The surface in question belongs to a chain-length determining protein and is built from helices and loops. It mixes aromatic and aliphatic side chains with charged ones of both signs. The binder is a nanobody (VHH) of 126 residues.

Target sequence: MNKEQIIADLNELFKQRKEFYAFFDAKIPKKEGLNIFDFEKLDDANLRDFHKLFHRYDYAIRKLLPRIYKAYDIDMDKDLSKDF

Starting nanobody: QVQLVESGGGLVQPGGSLRLSCAASGFNFGLYAMNWVRQPPGKGLEWVSGISDDGFFATYADSVEGRFTIIRDNDKKMVYLQMTSLKTEDTAVYYCAKDPAFGPADEDELEDLDSEGQGTQVTVSS

Backbone model:
């Protein structure tokens, strides 16, 4: 797999991640005057658990990304899409 | 060139408030989670707070939860740490650090963070 194919796959991955957060943004209350989720105001235990699981999944991917960038000589700032 | 410039520190009495700022440049700021870490006098680095790349999810060390609020402004490429109810144990040099991933770190992930700036001194003295 060449560098261009990896970049395309990463851009698609980041686009999909943004759609998860759009879903959360639509459903999780925000702290007053801020754009930060307020889980204390969320009366949906399943959604709270889902966000927690997604955060753990997102973190696991985070640990992998630097290794991928190094393996394919990817510069996150220059090679990846800026508009997700 | 990545630059992170911290400011807003100072001398404050216990119970007081400060707002730290971090100005970012030289990288695609909106793609990175951002964190605050601190170095108390004579001690190693300690993770304080983190915020996701889009700003929706913030995390805090147990020692500061309820007293500190992390905020980001992606249009201005700024991260802030609003500190209230300050204690003498909050005395430290505070640094902002970019995270190579999209979600914030926590205390177990401090080693994955790089602080780039000179930091800003916060001194809480009775």
């Amino acid at each position: 797999m060449n560098k261009e194919q990896i970049i395309a796959d990463l851009n698609e991955l980041f686009k999909q991640r943004k759609e998860f957060y759009a879903f959360f943004d639509a459903k999780i209350p925000k702290k007053e005057g801020l754009n930060i989720f307020d889980f204390e105001k969320l009366d949906d235990a399943n959604l709270r658990d889902f966000h927690k699981l997604f955060h753990r999944y997102d973190y696991a991917i985070r640990k992998l990304l630097p290794r991928i960038y190094k393996a394919y000589d990817i510069d996150m700032d220059k090679d990846l899409s800026k508009d997700f | 060139q990545v630059q992170l410039v911290e400011s807003g520190g100072g001398l404050v009495q216990p119970g007081g408030s400060l707002r730290l700022s971090c100005a970012a440049s030289g990288f695609n700021f909106g793609l990175y989670a951002m964190n605050w870490v601190r170095q108390p006098p004579g001690k190693g680095l300690e993770w304080v707070s983190g915020i996701s790349d889009d700003g929706f999810f913030a995390t805090y060390a147990d020692s500061v939860e309820g007293r500190f609020t992390i905020i980001r402004d992606n249009d201005k490429k700024m991260v802030y740490l609003q500190m209230t109810s300050l204690k003498t144990e909050d005395t430290a040099v505070y640094y902002c650090a970019k995270d190579p991933a999209f979600g914030p770190a926590d205390e177990d992930e401090l080693e994955d963070l790089d602080s780039e700036g000179q930091g800003t001194q916060v001194t809480v003295s009775s």

All structures and binding outcomes here are computed, not measured. Residues are numbered sequentially along each chain, not by an antibody scheme. Every replacement is in the binder, and each round builds on the best design so far, initially the starting nanobody, which cannot be placed reliably on the target.

With p.Phe57Tyr in place, predicted binding is weaker than for the starting design. The replacement adds a hydroxyl to the ring, but neither version has a dependable pose, so contacts cannot explain the loss.

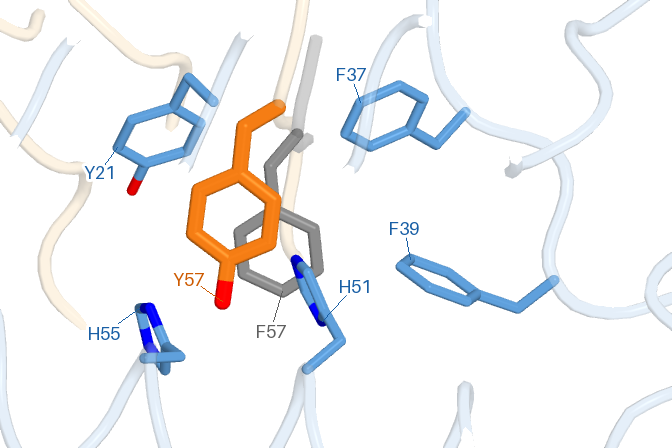
p.Phe57Tyr beside target Tyr21, Phe37, Phe39, His51 and His55, with the old side chain gray, the new one orange and target residues blue. These views use one predicted model apiece and draw its polar contacts as dashes; the discussion ignores those that don't recur across predictions.

The thing to know about p.Asp53Gln is that it is predicted to weaken the interaction. It removes a negative charge, and the binder's placement stays uncertain.

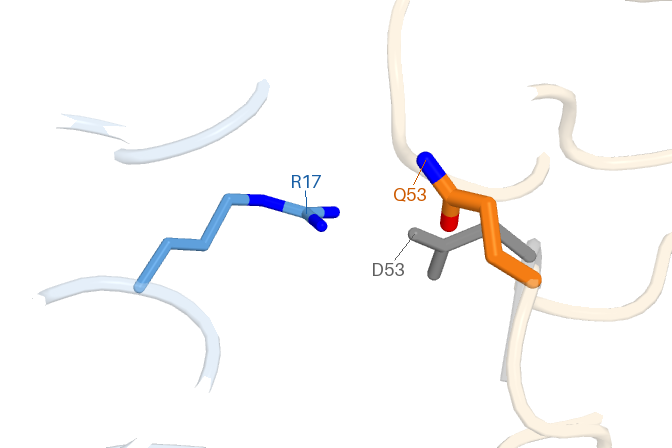
p.Asp53Gln beside target Arg17.

Carrying p.Asp53Tyr, the binder forms a weaker predicted interaction than the starting design. A bulky ring replaces the small acid, again without a pose to interpret.

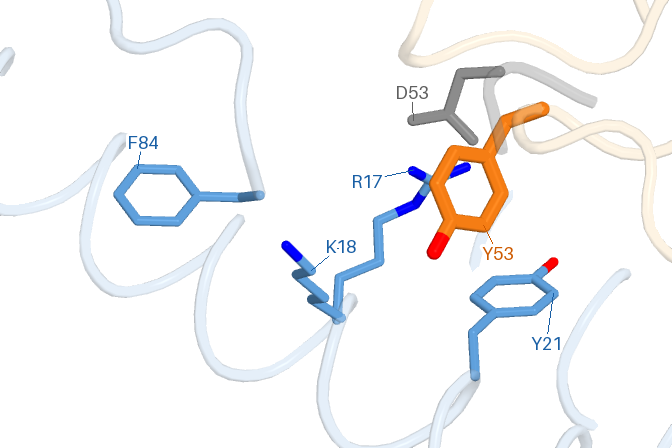
p.Asp53Tyr with target Arg17, Lys18, Tyr21 and Phe84.

With p.Phe27His + p.Phe56Arg in place, predicted binding is about the same, although a pose emerges. Binder His27 rests against target Asp77, while binder Arg56 forms a salt bridge with target Asp25 and hydrogen bonds to the target backbone at Asn35 and Phe37. Repulsion from nearby target Lys30 may offset these contacts. The starting design stays.

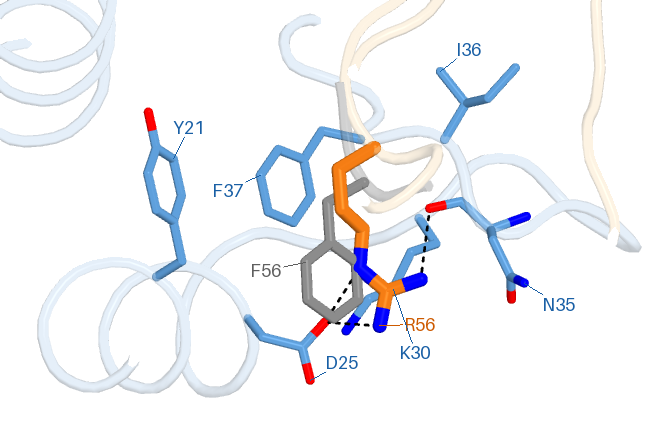
p.Phe56Arg with target Asp25, Lys30, Asn35 and Phe37.

The thing to know about p.Asp54Thr is that it greatly strengthens the predicted interaction. The binder now has a well-defined pose, with its Thr54 against target Tyr21. An uncharged side chain bearing a methyl group probably suits that ring better than a carboxylate, which is costly to strip of water. This becomes the best design so far.

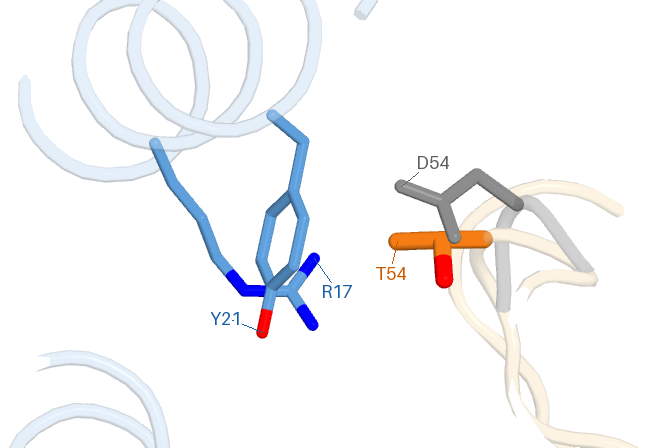
p.Asp54Thr with target Arg17 and Tyr21.

Carrying p.Tyr32Arg + p.Phe56Tyr, the binder is predicted to hold the target more tightly. Binder position 32 stays against target Met76 and trades a hydrogen bond with target Asp77 for a salt bridge. Binder Tyr56 keeps the phenylalanine's contacts with target Tyr21, Asp25, Lys30, Asn35 and Phe37, and adds a hydrogen bond to that aspartate. Binder Phe27 also comes to touch target Asp77. Either replacement could be responsible, and both are carried forward.

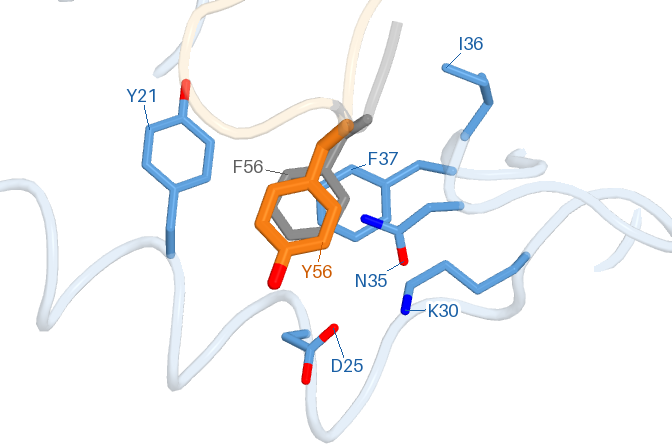
p.Phe56Tyr with target Tyr21, Asp25, Lys30, Asn35 and Phe37.

With p.Phe57Gly in place, predicted binding is far weaker than for the best design so far. The ring that lay against target His55 is gone, and so is the reliable pose. Glycine may also loosen the loop.

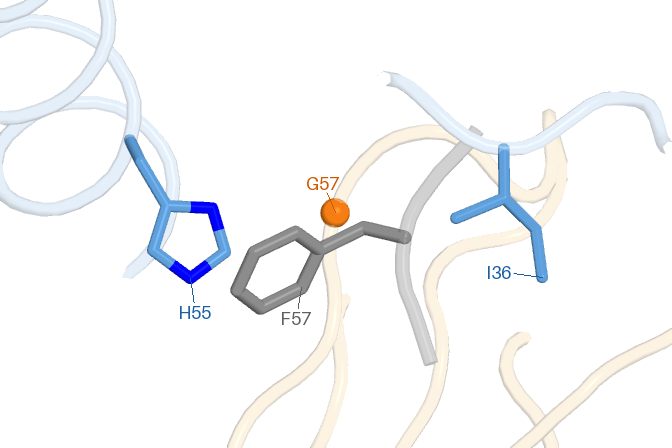
p.Phe57Gly with target Ile36 and His55.

The thing to know about p.Phe57Tyr in this round is that it strengthens the modelled interaction. Where phenylalanine met only target His55, tyrosine also nestles against target Tyr21, Phe37, Phe39 and His51, hydrogen bonding to Tyr21 and His51. It is kept. The same replacement hurt the starting design, which suggests that the hydroxyl pays off only once the surrounding loop is seated.

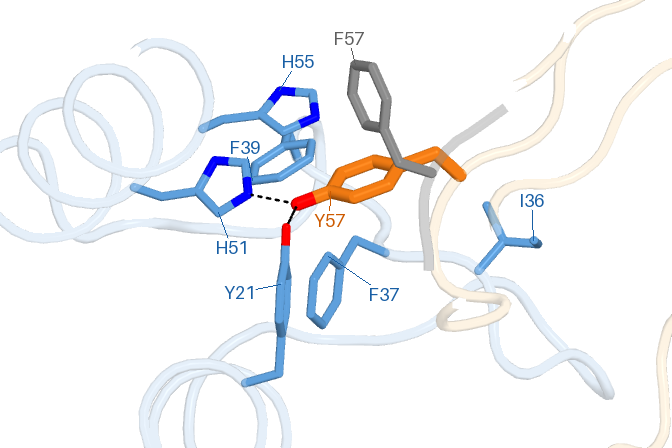
p.Phe57Tyr with target Tyr21, Phe37, Phe39, His51 and His55.

Carrying p.Tyr57Val, the binder forms a far weaker predicted interaction. Valine loses both hydrogen bonds and only grazes target Ile36 and His55, apparently too short to reach into the aromatic cluster. Binder Asn28 also loses its hydrogen bond to the backbone of target Met76, and a new contact between binder Leu31 and target Leu80 does not compensate.

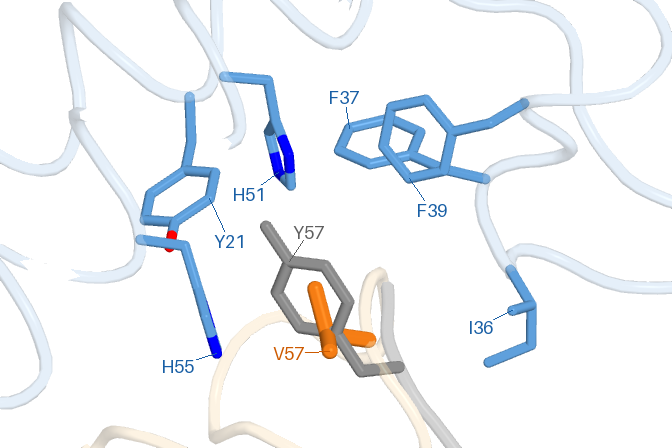
p.Tyr57Val with target Tyr21, Ile36, His51 and His55.

With p.Asp53Arg in place, computed binding is far weaker. Binder Asp53 forms salt bridges with target Arg17 and Arg62, so reversing its charge probably turns attraction into repulsion. The variant cannot be placed with confidence.

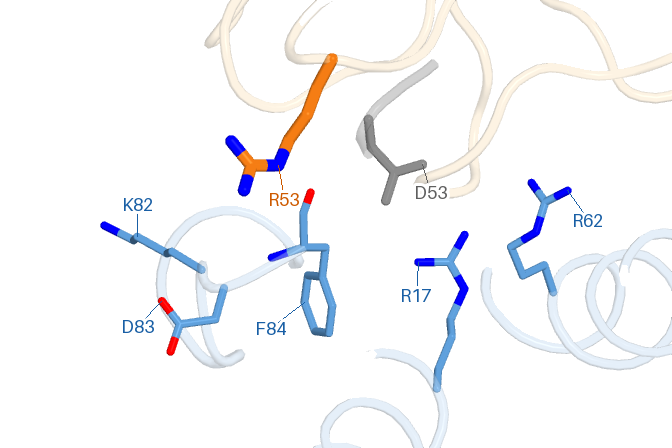
p.Asp53Arg with target Arg17, Arg62, Lys82, Asp83 and Phe84.

The thing to know about p.Tyr57Leu + p.Ala58Gly is that the pair sharply weakens predicted binding. Leucine retains only target Phe39 and His51 as neighbours, with no hydrogen bonds, while glycine nearly gives up the alanine's contact with target Ile36. The two costs cannot be separated.

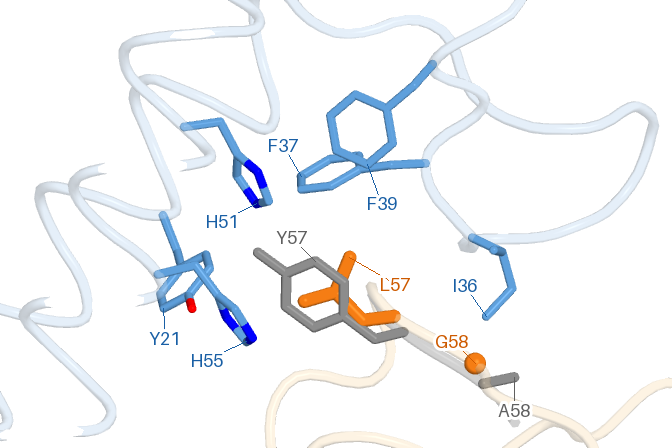
p.Tyr57Leu + p.Ala58Gly with target Tyr21, Ile36, Phe39 and His51.

Carrying p.Phe27Tyr + p.Asp53Trp, the binder is expected to bind far more weakly. No trustworthy pose remains in which to follow the contact of binder position 27 with target Asp77. Losing the salt bridges to target Arg17 and Arg62 is a plausible cause, though this round does not isolate it.

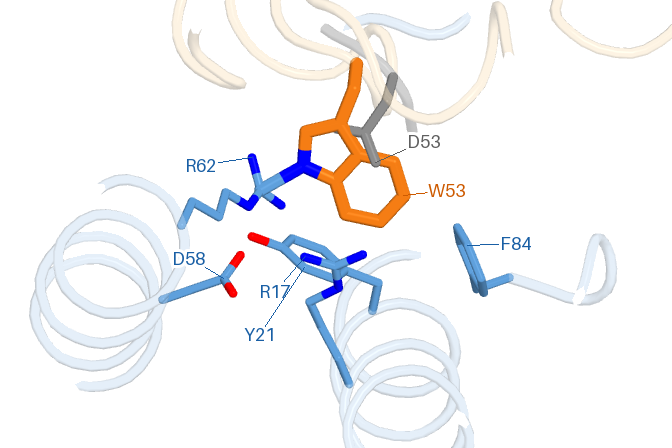
p.Asp53Trp with target Arg17, Tyr21, Asp58, Arg62 and Phe84.

With p.Ala58Trp in place, predicted binding is far weaker. Alanine fits against target Ile36, whereas the variant has no settled position, perhaps because there is no room for an indole.

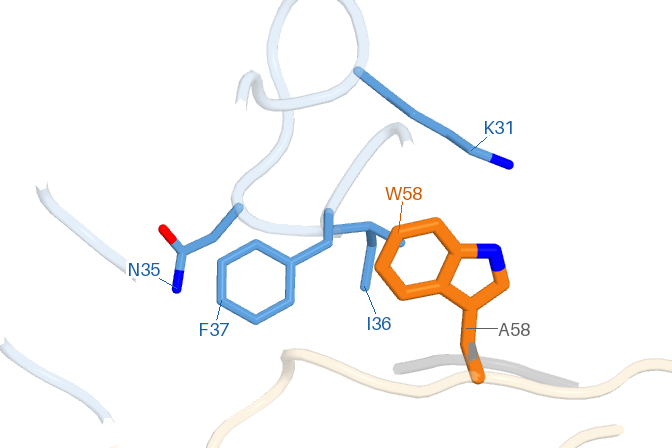
p.Ala58Trp laid onto the earlier design's pose, with target Lys31, Asn35, Ile36 and Phe37.

The thing to know about p.Leu31Ile + p.Gly103Asp is that it leaves the predicted interaction about where it was. Binder position 31 keeps target Met76 and Phe84 but loses Phe14, while binder position 103 goes from brushing target Arg62 to forming a salt bridge with it. Loss and gain may cancel, and neither replacement is kept.

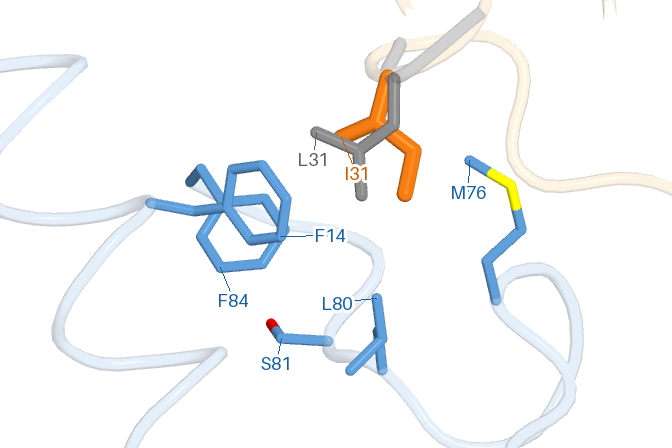
p.Leu31Ile with target Phe14, Met76, Leu80, Ser81 and Phe84.

Carrying p.Arg32Tyr + p.Tyr57Phe, the binder forms a weaker modelled interaction than the best design so far. The salt bridge to target Asp77 reverts to a hydrogen bond. Binder Phe57 still meets target Phe37, Phe39, His51 and His55, but leaves Tyr21 and lacks both hydrogen bonds. Either reversal may contribute, and the surviving ring contacts may limit the damage.

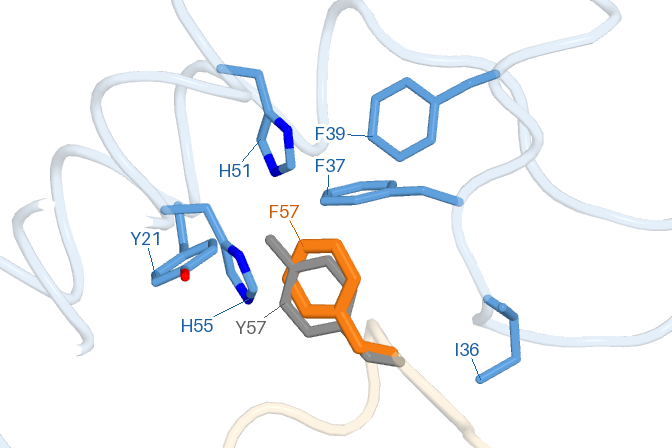
p.Tyr57Phe with target Tyr21, Phe37, Phe39, His51 and His55.

With p.Tyr57Asn + p.Ala58Val in place, predicted binding is far weaker. Valine preserves the contact with target Ile36, but asparagine reaches only target His55, suggesting that a polar group without the ring is not enough. Elsewhere, binder Asn28 loses its bond to target Met76 and binder Thr69 leaves target Leu34, although binder Leu31 gains target Leu80.

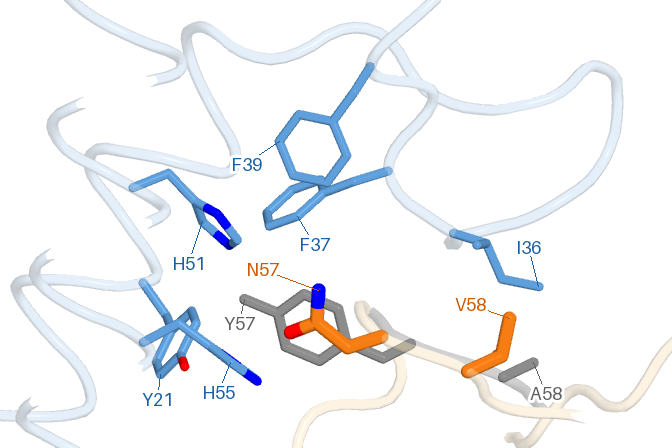
p.Tyr57Asn + p.Ala58Val with target Tyr21, Ile36, His51 and His55.

The thing to know about p.Thr54Ser + p.Gly55Pro is that it greatly weakens the computed interaction. Serine removes a methyl group from the side chain touching target Tyr21, and proline restricts the backbone where glycine skims target Asn35 and Ile36. The pose becomes uncertain, and either change could be the cause.

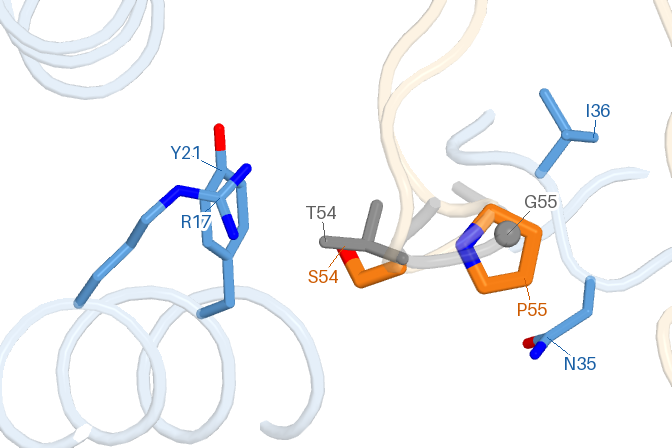
p.Thr54Ser + p.Gly55Pro with target Arg17, Tyr21, Asn35 and Ile36.

Carrying p.Gly55Ile, the binder forms a far weaker predicted interaction. Isoleucine makes fuller contact with target Asn35 than glycine does, but binder Tyr56 loses that residue and binder Asn28 loses its bond to target Met76, while binder Leu31 picks up target Leu80. The loop may need glycine's small size or backbone freedom.

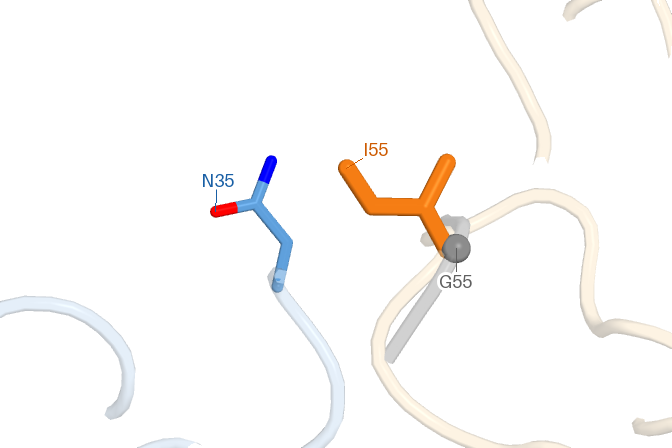
p.Gly55Ile beside target Asn35.

The best design overall comes from the eighth round and carries p.Tyr32Arg + p.Asp54Thr + p.Phe56Tyr + p.Phe57Tyr. Its interface is modelled with confidence, and its predicted binding is far stronger than that of the starting nanobody.

Final sequence: QVQLVESGGGLVQPGGSLRLSCAASGFNFGLRAMNWVRQPPGKGLEWVSGISDTGYYATYADSVEGRFTIIRDNDKKMVYLQMTSLKTEDTAVYYCAKDPAFGPADEDELEDLDSEGQGTQVTVSS

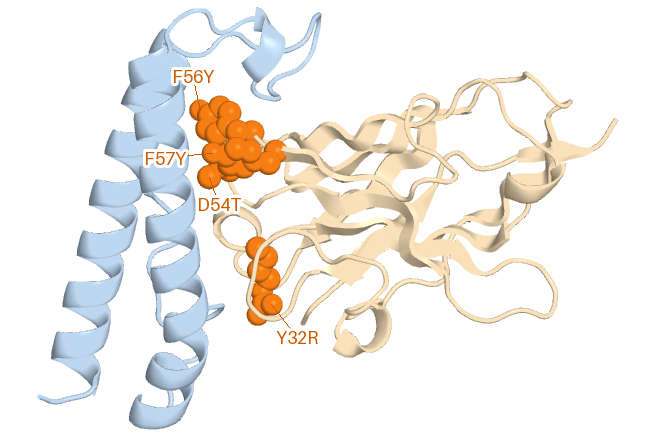
The whole final complex, with the target pale blue, the binder pale orange and side chains that differ from the start as orange spheres.

Against this target, the predictions favor an interface centred on binder residues 53 to 58. They call for aspartate at 53 to pair with target Arg17 and Arg62, and threonine at 54 against target Tyr21. Tyrosine suits 57 once the loop is seated, joining the target's aromatic cluster and hydrogen bonding to its Tyr21 and His51. Tyrosine at 56 and arginine at 32, favored as a pair, engage target Asp25 and Asp77 respectively. Around this core, binder Asn28 hydrogen bonds to the target backbone and binder Leu31 covers target Phe14, Met76 and Phe84.

The predictions argue against losing the binder's negative charge at 53, having an aspartate at 54, or giving up the ring at 57. They also favor leaving binder Gly55 and Ala58 small, since every variant that alters either is predicted to bind far more weakly.